# Side-chain replacements at the interface of a nanobody with a plasmid stabilization protein

The target is a plasmid stabilization protein from Rhizobiaceae.

Target sequence: MKTTVLPSARADILKQIGYLIDLGLNPVADRFLEAVRMAIDHVSNTPHAGAPRPMKNRRLLGLRTWSIGGFDEIKLYYLVTDDELVILRVLHGRRDIEGILEA

Starting nanobody (VHH) sequence, numbered sequentially along the chain: EVQLVESGGGLVQPGGSLTLSCAASGFIDEFYAVAWYRQAPGKKRELVAGINVTAAKRYMDSVKGRFTISRDNAKNSVYLQMNSLRAEDTAVYYCATKDDLLSKGSPFSEDDALWGQGTLVTVSS

Computed backbone of the complex, before any changes:
């Protein structure tokens, strides 16, 4: 299955890494990057493992979430189409997801 | 499409210094891990140094303290500063890059890497 990480999701990940590095928490940033890599690999191999996240926008029909291991407040948001898995965002789960994803 | 071009190789005396450059001709965001490898005639290619998206660096033991890897994302370039060069450092040096998020294996493994054509470093009297 082909996996695509959108520029928006890449920016989300970079922002979190930058935040941790700015706090002097470089080892935590390293663990976060590896946890994100493992999460992407997992959902790529098991696309339906993530929890369904219903959205009003029909273009987001079938959206799923997957928690980043060891960083449980942060979730991958992804869609599965025929032969492709698309990572849309990587965000804290308490944020206004409808506002962010509908934009 | 991304292409990598190494430069900065040449002939240098033992104890001398060289700076190798690896320039990308396409878009490379900061999520690409970049590594320098070298291959001497008749030998296996070996990892020399690498730098990933969190700026974590790795060096082979024989070059620690002598070589420094760095990157300049604004110029889409990675550099290898080589000091205190020895005859055994003679090799063709390759830069390689891979997507730090999607590629399988270590960010500094050869799997799925995009390679430059190489630049020759000769350390001789």
């Amino acid at each position: 299955m082909k996996t695509t990480v959108l520029p928006s999701a890449r920016a989300d990940i970079l922002k979190q890494i930058g935040y941790l590095i700015d706090l002097g928490l470089n080892p935590v940033a390293d663990r976060f990057l590896e946890a994100v890599r493992m999460a992407i690999d997992h959902v790529s191999n098991t696309p339906h493992a993530g929890a369904p996240r219903p959205m009003k926008n029909r273009r987001l029909l079938g959206l799923r979430t997957w928690s980043i291991g060891g960083f449980d407040e942060i979730k991958l948001y992804y869609l599965v189409t025929d032969d492709e898995l698309v990572i849309l965002r990587v965000l804290h789960g308490r944020r206004d997801i409808e506002g962010i994803l509908e934009a | 499409e991304v292409q990598l071009v190494e430069s900065g190789g040449g002939l240098v005396q033992p104890g001398g210094s060289l700076t190798l450059s690896c320039a990308a001709s396409g878009f490379i965001d900061e999520f690409y891990a970049v590594a320098w490898y070298r291959q001497a005639p008749g030998k296996k290619r070996e990892l020399v140094a690498g730098i990933n998206v969190t700026a974590a660096k790795r060096y082979m033991d024989s070059v620690k303290g002598r070589f420094t890897i760095s990157r300049d994302n604004a110029k889409n370039s990675v550099y290898l500063q080589m000091n205190s060069l020895r005859a055994e450092d003679t090799a063709v040096y390759y830069c390689a890059t891979k997507d730090d998020l999607l590629s399988k294996g270590s960010p500094f493994s050869e799997d799925d890497a995009l390679w430059g054509q190489g630049t020759l470093v000769t350390v001789s009297s």

All structures are computer models, and the effects on binding are predicted from them rather than measured.

## CDR2 and CDR3 against the target helices

The first mutant, carrying Asp99→Glu and Lys104→Phe in CDR3, is predicted to be a weaker binder than the starting sequence. Binder Asp99 originally forms a salt bridge with target Arg10, while Lys104 has no stable partner. Glutamate keeps the charge but extends it by one methylene, which may spoil the pairing. The mutant cannot be placed reliably on the target, however, so the cause is uncertain. The starting design remains the parent sequence, the best so far and the basis for the next mutant.

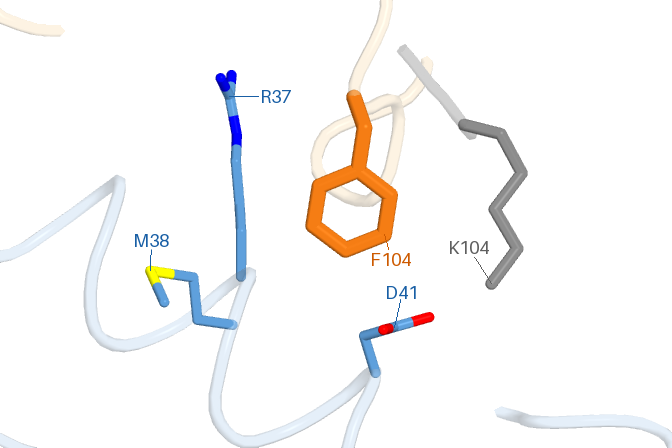
Lys104→Phe beside target Arg37, Met38 and Asp41, with the old side chain in gray, the new one in orange and target residues in blue. The close-ups each come from a single predicted structure, whose polar contacts are dashed; the text follows the consensus of the predictions, so the two can differ.

Relative to the parent sequence, Thr54→Leu in CDR2 with Leu101→Val and Leu102→Thr in CDR3 is predicted to disfavor complex formation. Binder Thr54 lies against target Ile17, Ala29, Asp30 and Leu33 and hydrogen-bonds to that aspartate. Binder Leu101 covers target Arg10 and Ile13, and Leu102 meets target Val5. No dependable pose emerges, but losing the hydroxyl and shortening two nonpolar side chains could each contribute. The replacements are discarded.

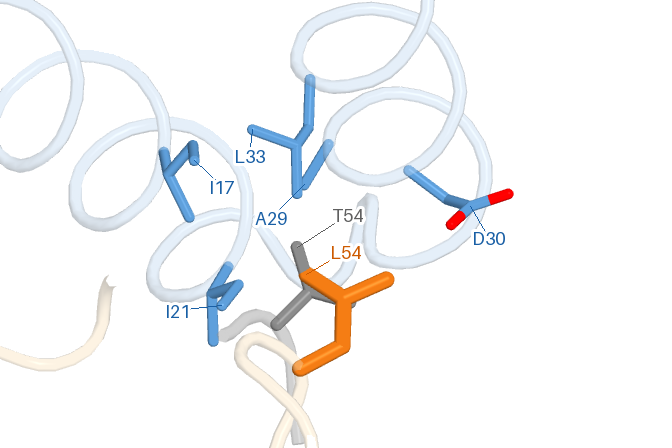
Thr54→Leu among target Ile17, Ile21, Ala29, Asp30 and Leu33.

With Thr54→Phe and Leu101→Glu included, the binder is expected to underperform the parent sequence by a wide margin. Its placement is again unresolved. A phenyl ring may be too large for the threonine site, and glutamate, although it might pair with target Arg10, would bring a charge against nonpolar target Ile13. Neither is kept.

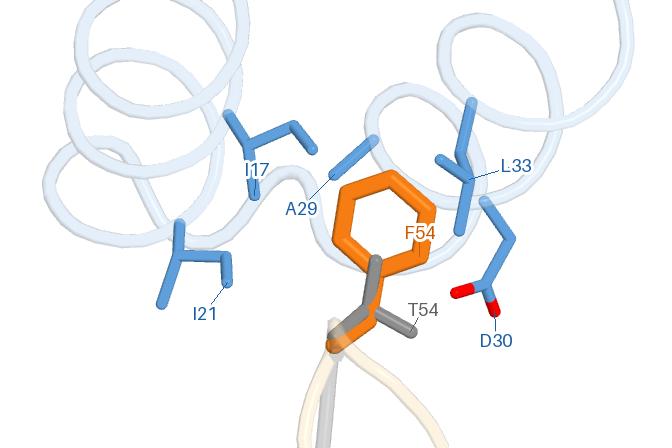
Thr54→Phe laid onto the parent pose, near target Ile17, Asp30 and Leu33.

For this binder, combining Thr54→Phe, Asp99→Gly and Asp100→Trp hinders predicted binding, and the parent sequence stands. The replacements remove the groups that bond to target Asp30 and Arg10, and put a bulky indole where binder Asp100 has a backbone hydrogen bond with target Arg37. Without a trustworthy model of the complex, the loss of these polar anchors is only a plausible explanation.

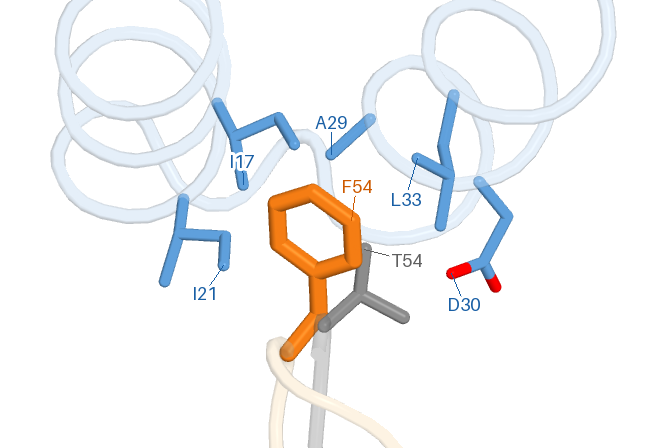
Thr54→Phe from the triple mutant, superimposed on the parent pose beside target Ile17, Asp30 and Leu33.

## The surface from target Arg10 to Asp41

The joint effect of Asn52→Leu in CDR2 and Asp100→Tyr in CDR3 is a large rise in predicted affinity. Where aspartate offers only a backbone hydrogen bond, Tyr100 rests against target Leu33 and Arg37 and hydrogen-bonds to target Glu34 and Arg37. Tyrosine seems suited to this mixed surface, since its ring can cover aliphatic carbon while its hydroxyl reaches a carboxylate. Binder Leu52, like the asparagine before it, only grazes target Leu33. Elsewhere, binder Val53 loses target Leu33 and binder Gly105 loses its backbone bond with target Arg37. The contacts point toward Tyr100, although the two replacements are not tested separately. Both enter the parent sequence.

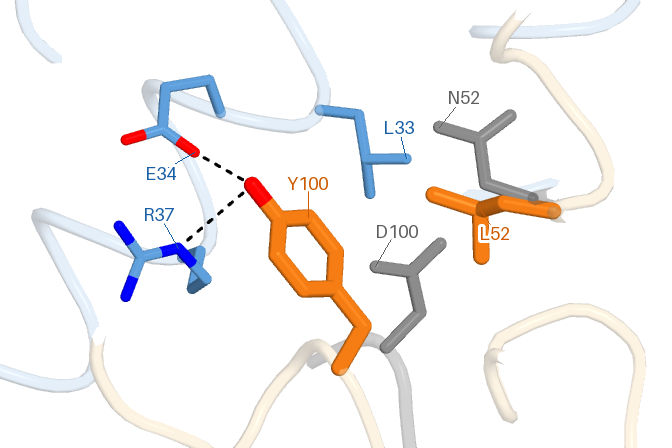
Asp100→Tyr and Asn52→Leu with target Leu33, Glu34 and Arg37.

The mutant carrying Glu30→Arg and Ala33→Leu in CDR1 and Ser103→Thr in CDR3 is predicted to bind about as well as the parent sequence. Binder Glu30 leans on target Leu14, whereas Arg30 brings a positive charge close to target Arg10. Binder position 33 makes no lasting contact, and position 103 bonds through the backbone with target Arg37 in either form. Binder Tyr32 gains contacts with target Ile13 and the backbone of target Arg10, and Val53 reaches target Leu14, but Tyr100 loses its hydrogen bond to target Arg37. Gains and penalties may cancel, and the mutant is not adopted.

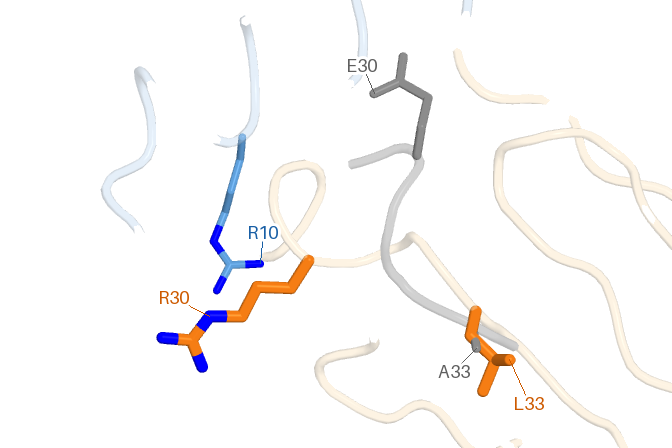
Glu30→Arg and Ala33→Leu with target Arg10, the parent binder laid onto the mutant pose.

Compared with the parent sequence, Leu102→Trp, Ser103→Trp and Lys104→Tyr strongly disfavor the modelled complex. In the parent, these three binder residues respectively touch target Thr3 and Val5 on a strand, make a backbone bond with target Arg37, and form a salt bridge with target Asp41. The mutant finds no convincing pose and is dropped. Three consecutive aromatic residues may crowd the loop, and tyrosine cannot supply the lysine's charge.

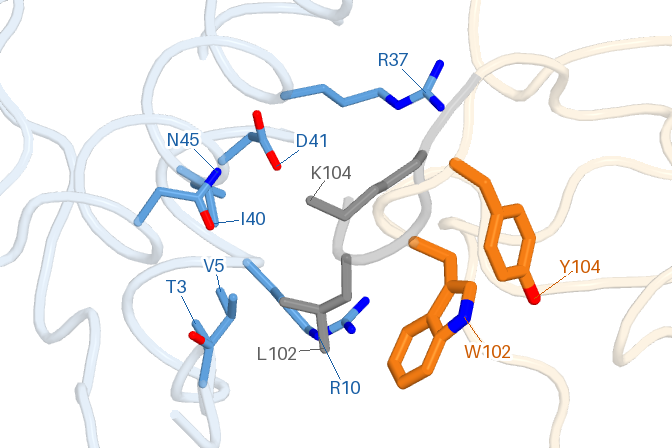
Lys104→Tyr and Leu102→Trp with target residues including Thr3, Val5, Arg37 and Asp41.

With Glu30→Pro in CDR1 and Ala56→Ser in CDR2, the binder is expected to outbind the parent sequence. Ser56 adds a hydrogen bond to target Asp30 where alanine has no steady contact. Pro30 touches target Leu14 more lightly than glutamate does, but neighboring binder Asp29 now settles against target Arg10, perhaps because proline constrains the loop. Binder Val53 regains target Leu33, while Tyr100 gives up its hydrogen bond to target Arg37 and Leu102 leaves target Val5. Either replacement could account for the gain, and both are carried forward.

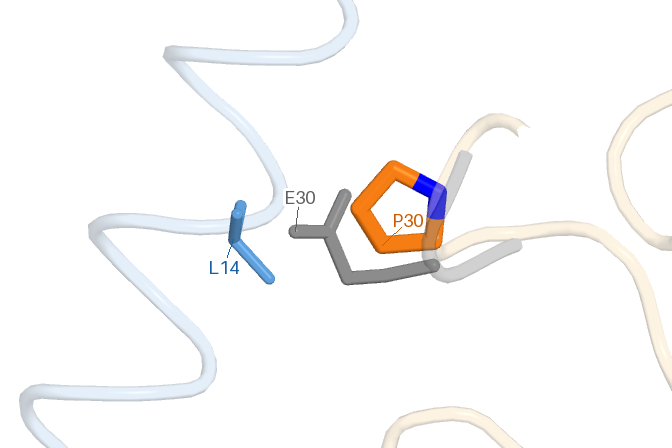
Glu30→Pro next to target Leu14.

## The patch around target Ile17, Asp30 and Leu33

In this binder, Thr54→Tyr with Tyr100→Asp greatly hinders predicted binding. Tyr54 still hydrogen-bonds to target Asp30 and touches target Leu33, but trades target Ile17 and Ala29 for Ile21. Asp100 forms a salt bridge with target Arg37 at the expense of the ring's packing and the bond to target Glu34. Binder Val53, Ser56 and Ser103 also lose contacts. One new ion pair apparently cannot offset these losses, and the parent sequence is retained.

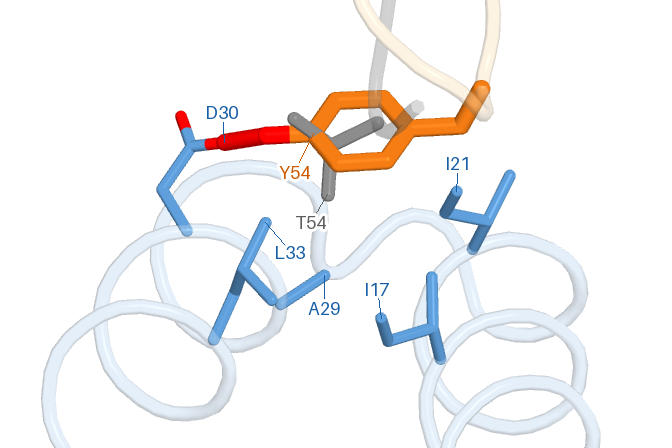
Thr54→Tyr with target Ile17, Ile21, Ala29, Asp30 and Leu33.

Together, Phe31→Leu, Thr54→His and Leu101→Phe lower the computed affinity. In CDR1, Leu31 keeps target Arg10, Ile13 and Leu14 but no longer spans to target Ile17 and Leu33. His54 loses the threonine's contacts and merely brushes target Ile21. Phe101 leaves target Arg10 and spreads over target Ile13, Leu33, Val36, Arg37 and Ile40, while binder Ser103 and Lys104 lose their polar links. Broader packing at one position does not rescue the combination, which is rejected, although Phe101 alone remains untested.

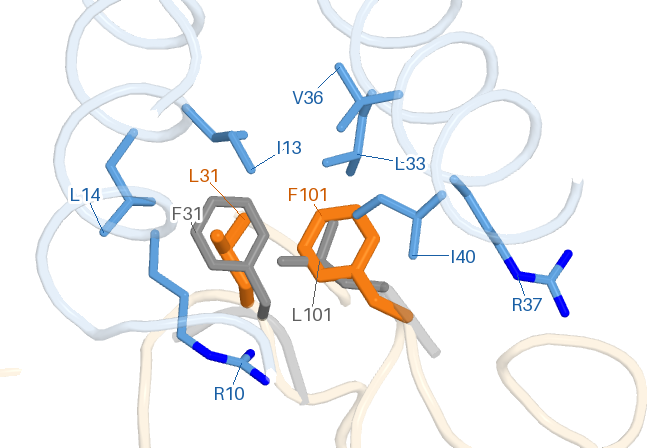
Leu101→Phe and Phe31→Leu with target Arg10, Ile13, Leu14, Leu33, Val36, Arg37 and Ile40.

The Val53→Ile, Ala55→Gly and Ser106→Asp mutant is essentially no different from the parent sequence in predicted binding. Ile53 exchanges target Leu33 for target Leu14, one nonpolar contact for another, and binder Tyr100 adds packing against target Glu34. Binder positions 55 in CDR2 and 106 in CDR3 engage the target neither before nor after, which may explain the tolerance. The parent sequence is unchanged.

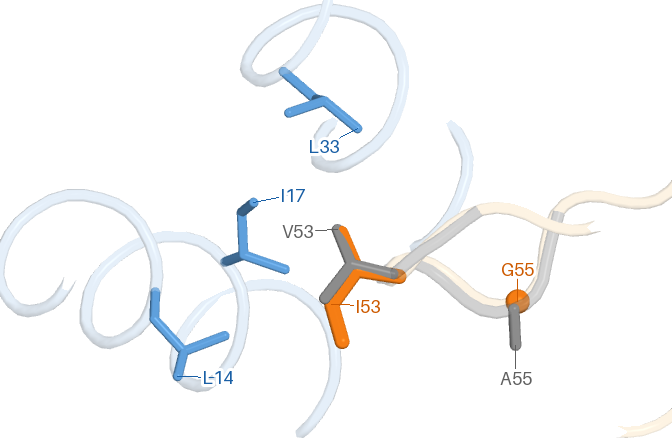
Val53→Ile and Ala55→Gly with target Leu14, Ile17 and Leu33.

Relative to the parent sequence, Val53→Ile with Thr54→Asn is computed to disfavor complex formation, and the pair is set aside. Ile53 again moves to target Leu14. Asn54 preserves the hydrogen bond to target Asp30 but none of the threonine's packing, and binder Ser56 loses its own bond to that aspartate. Because Ile53 is tolerated in the preceding mutant, asparagine is the likelier cause, suggesting that this site needs nonpolar contact as well as a hydrogen bond.

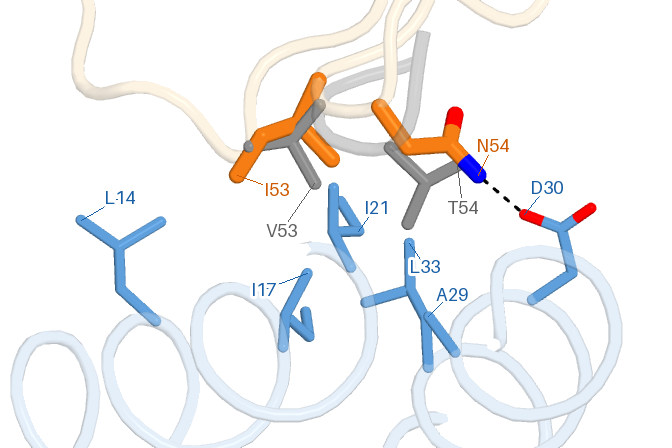
Thr54→Asn and Val53→Ile near target Leu14, Ile17, Asp30 and Leu33.

When it carries Thr54→Arg and Tyr100→Glu, the binder is expected to fall far short of the parent sequence. Arg54 forms no salt bridge with target Asp30 and only skims target Leu14, Ile17 and Ile21. Glu100 makes just a backbone bond with target Arg37, and both it and binder Val53 are out of contact with target Leu33. Uncovering this leucine probably contributes to the decline, and neither replacement is retained.

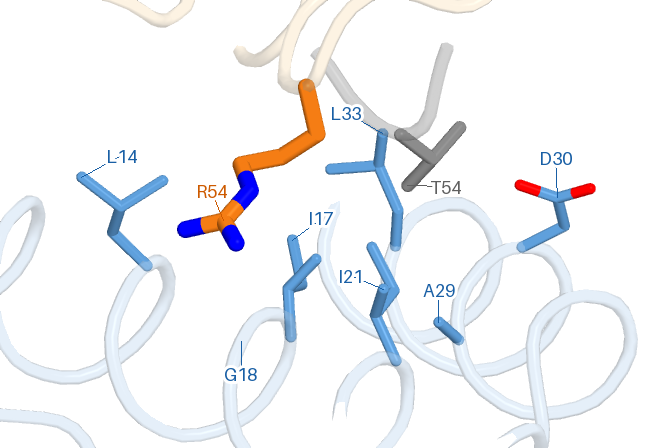
Thr54→Arg near target Leu14, Ile17, Ile21, Asp30 and Leu33.

For this binder, Pro30→Gln with Tyr100→Asp severely hinders modelled binding and is not pursued. Gln30 loses the proline's light touch on target Leu14. Asp100 again pairs with target Arg37 but abandons target Leu33 and Glu34, and new contacts from binder Leu101 and Leu102 to target Ile40 and Val5 do not compensate. Since Thr54 is intact here, the result strengthens the case for tyrosine at position 100, though the loss of proline may also matter.

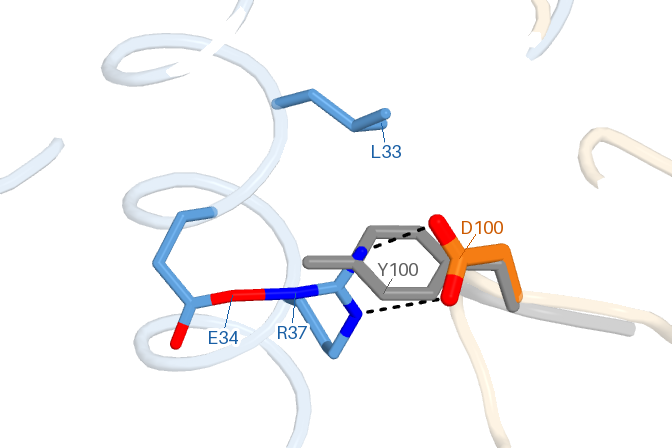
Tyr100→Asp beside target Leu33, Glu34 and Arg37.

## The rim and center of the interface

The combined effect of Ala33→Leu, Lys57→Thr and Ser103→Thr, one in each CDR, is to raise predicted affinity. Binder positions 33 and 57 have no steady target contact in either form, and Thr103 keeps the serine's backbone bond with target Arg37, so their own contacts do not explain the result. Elsewhere, binder Leu101 gains target Ile40 and Gly105 recovers its backbone bond with target Arg37, while Ser56 loses its bond to target Asp30. An indirect adjustment of the loops is possible. All three replacements join the parent sequence.

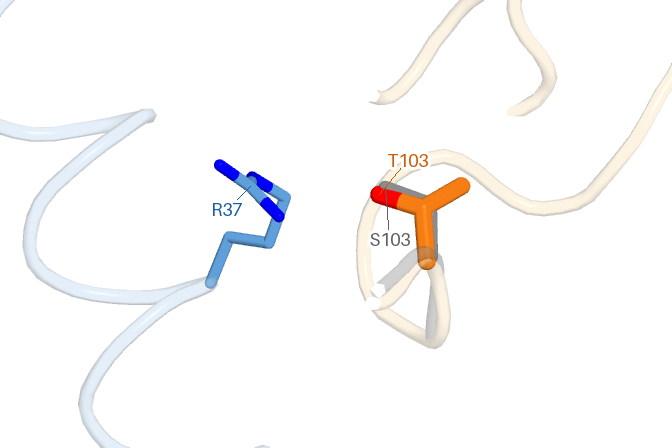
Ser103→Thr next to target Arg37.

The Ser56→Gly, Tyr100→Phe and Leu101→Pro mutant is predicted to be a much weaker binder than the parent sequence, and is discarded. Binder Ser56 by now only grazes target Asp30. Phenylalanine lacks the hydroxyl that can bond to target Glu34, and proline both restricts the backbone and removes a leucine lying against target Arg10, Ile13 and Ile40. The CDR3 changes are the more likely causes, but no reliable pose is available to support this.

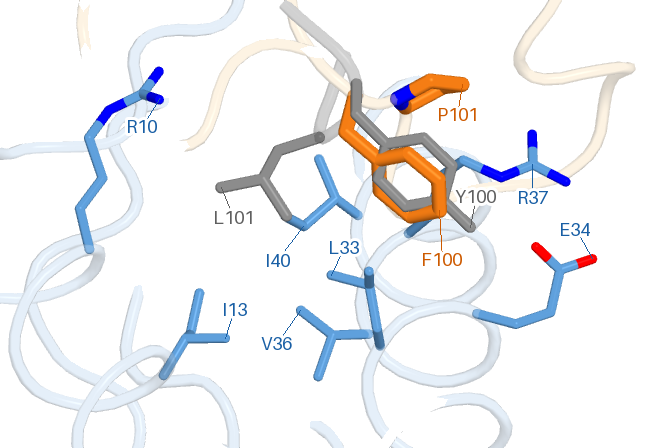
Leu101→Pro and Tyr100→Phe laid onto the parent pose, near target Arg10, Ile13, Leu33, Glu34, Arg37 and Ile40.

Against the same parent sequence, Leu52→Gly with Val53→Leu is predicted to disfavor complex formation strongly. Binder Leu52 now rests on target Leu33, a contact that glycine loses. Although Leu53 reaches both target Leu14 and Leu33, binder Phe31 and Thr54 withdraw from target Ile17, and Thr54 also leaves target Leu33. Leu52 may therefore help to support the surrounding loops, or the larger residue 53 may displace its neighbors. The pair is rejected.

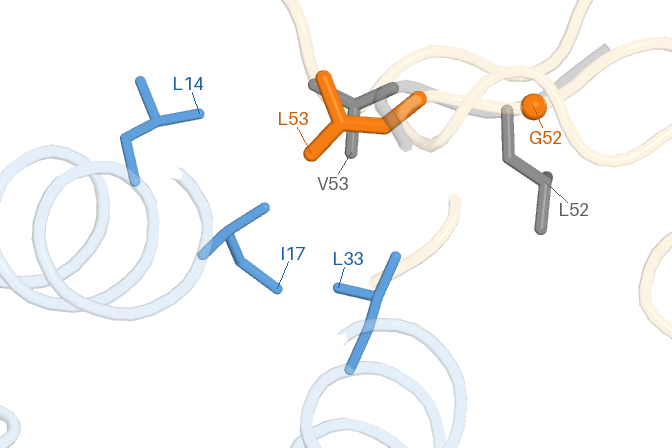
Val53→Leu and Leu52→Gly with target Leu14, Ile17 and Leu33.

With Leu52→Ser and Tyr100→Ile present, the binder is expected to bind far more weakly than the parent sequence, which is kept. Ser52 loses target Leu33. Ile100 still lies against target Leu33 and Arg37 but cannot hydrogen-bond to target Glu34, and a restored bond from binder Ser56 to target Asp30 does not make up the difference. Lost packing at position 52, lost polarity at position 100, or both may be responsible.

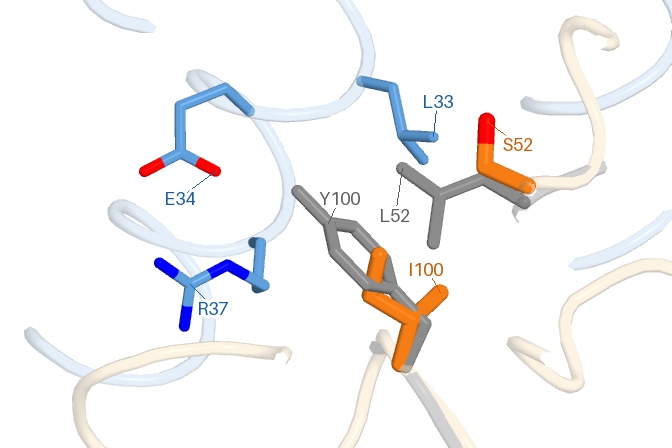
Tyr100→Ile and Leu52→Ser with target Leu33, Glu34 and Arg37.

## The interface as a whole

The best design overall carries Glu30→Pro, Ala33→Leu, Asn52→Leu, Ala56→Ser, Lys57→Thr, Asp100→Tyr and Ser103→Thr. It is predicted to bind far better than the starting nanobody, and its interface is modelled with confidence.

Final sequence: EVQLVESGGGLVQPGGSLTLSCAASGFIDPFYLVAWYRQAPGKKRELVAGILVTASTRYMDSVKGRFTISRDNAKNSVYLQMNSLRAEDTAVYYCATKDYLLTKGSPFSEDDALWGQGTLVTVSS

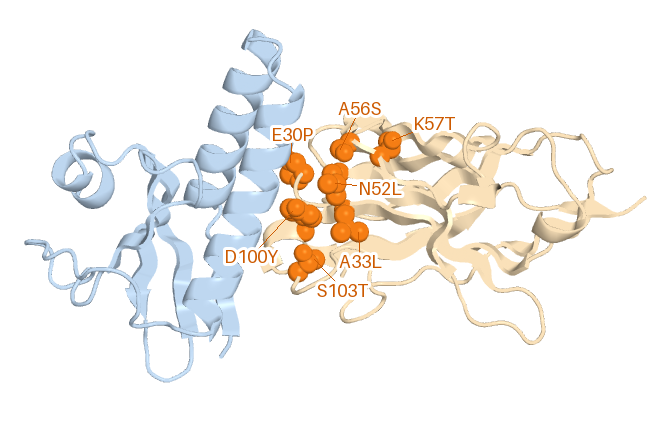
The final complex, with the target in pale blue, the binder in pale orange and side chains that differ from the start as orange spheres.

The predictions favor a binder that covers the nonpolar helical surface formed by target Ile13, Leu14, Ile17, Leu33 and Ile40. Target Leu33 is central, receiving binder Phe31, Leu52, Val53, Thr54 and Tyr100. The preferred arrangement has a broad aromatic side chain at binder position 31 and aliphatic ones at 52, 53 and 101, with Leu102 extending to target Thr3.

Two binder positions appear to need packing and hydrogen bonding from the same residue. At 54, a small threonine touches target Ile17 and Leu33 while bonding to target Asp30, and every mutant replacing it fares worse. At 100, tyrosine covers target Leu33 and Arg37 while bonding to target Glu34. Around these, the models favor binder Asp29 and Asp99 opposite target Arg10, Lys104 opposite target Asp41, and backbone bonds from Thr103 and Gly105 to target Arg37.

Because every mutant combines replacements, preferences at single positions remain inferences. With that limit, the predictions argue against bulky or charged residues at binder position 54, acidic or purely nonpolar ones at 100, very small ones at 52, charge or proline at 101, and a run of aromatics across 102 to 104. They favor complementary charges at the rim, provided that the nonpolar center stays covered.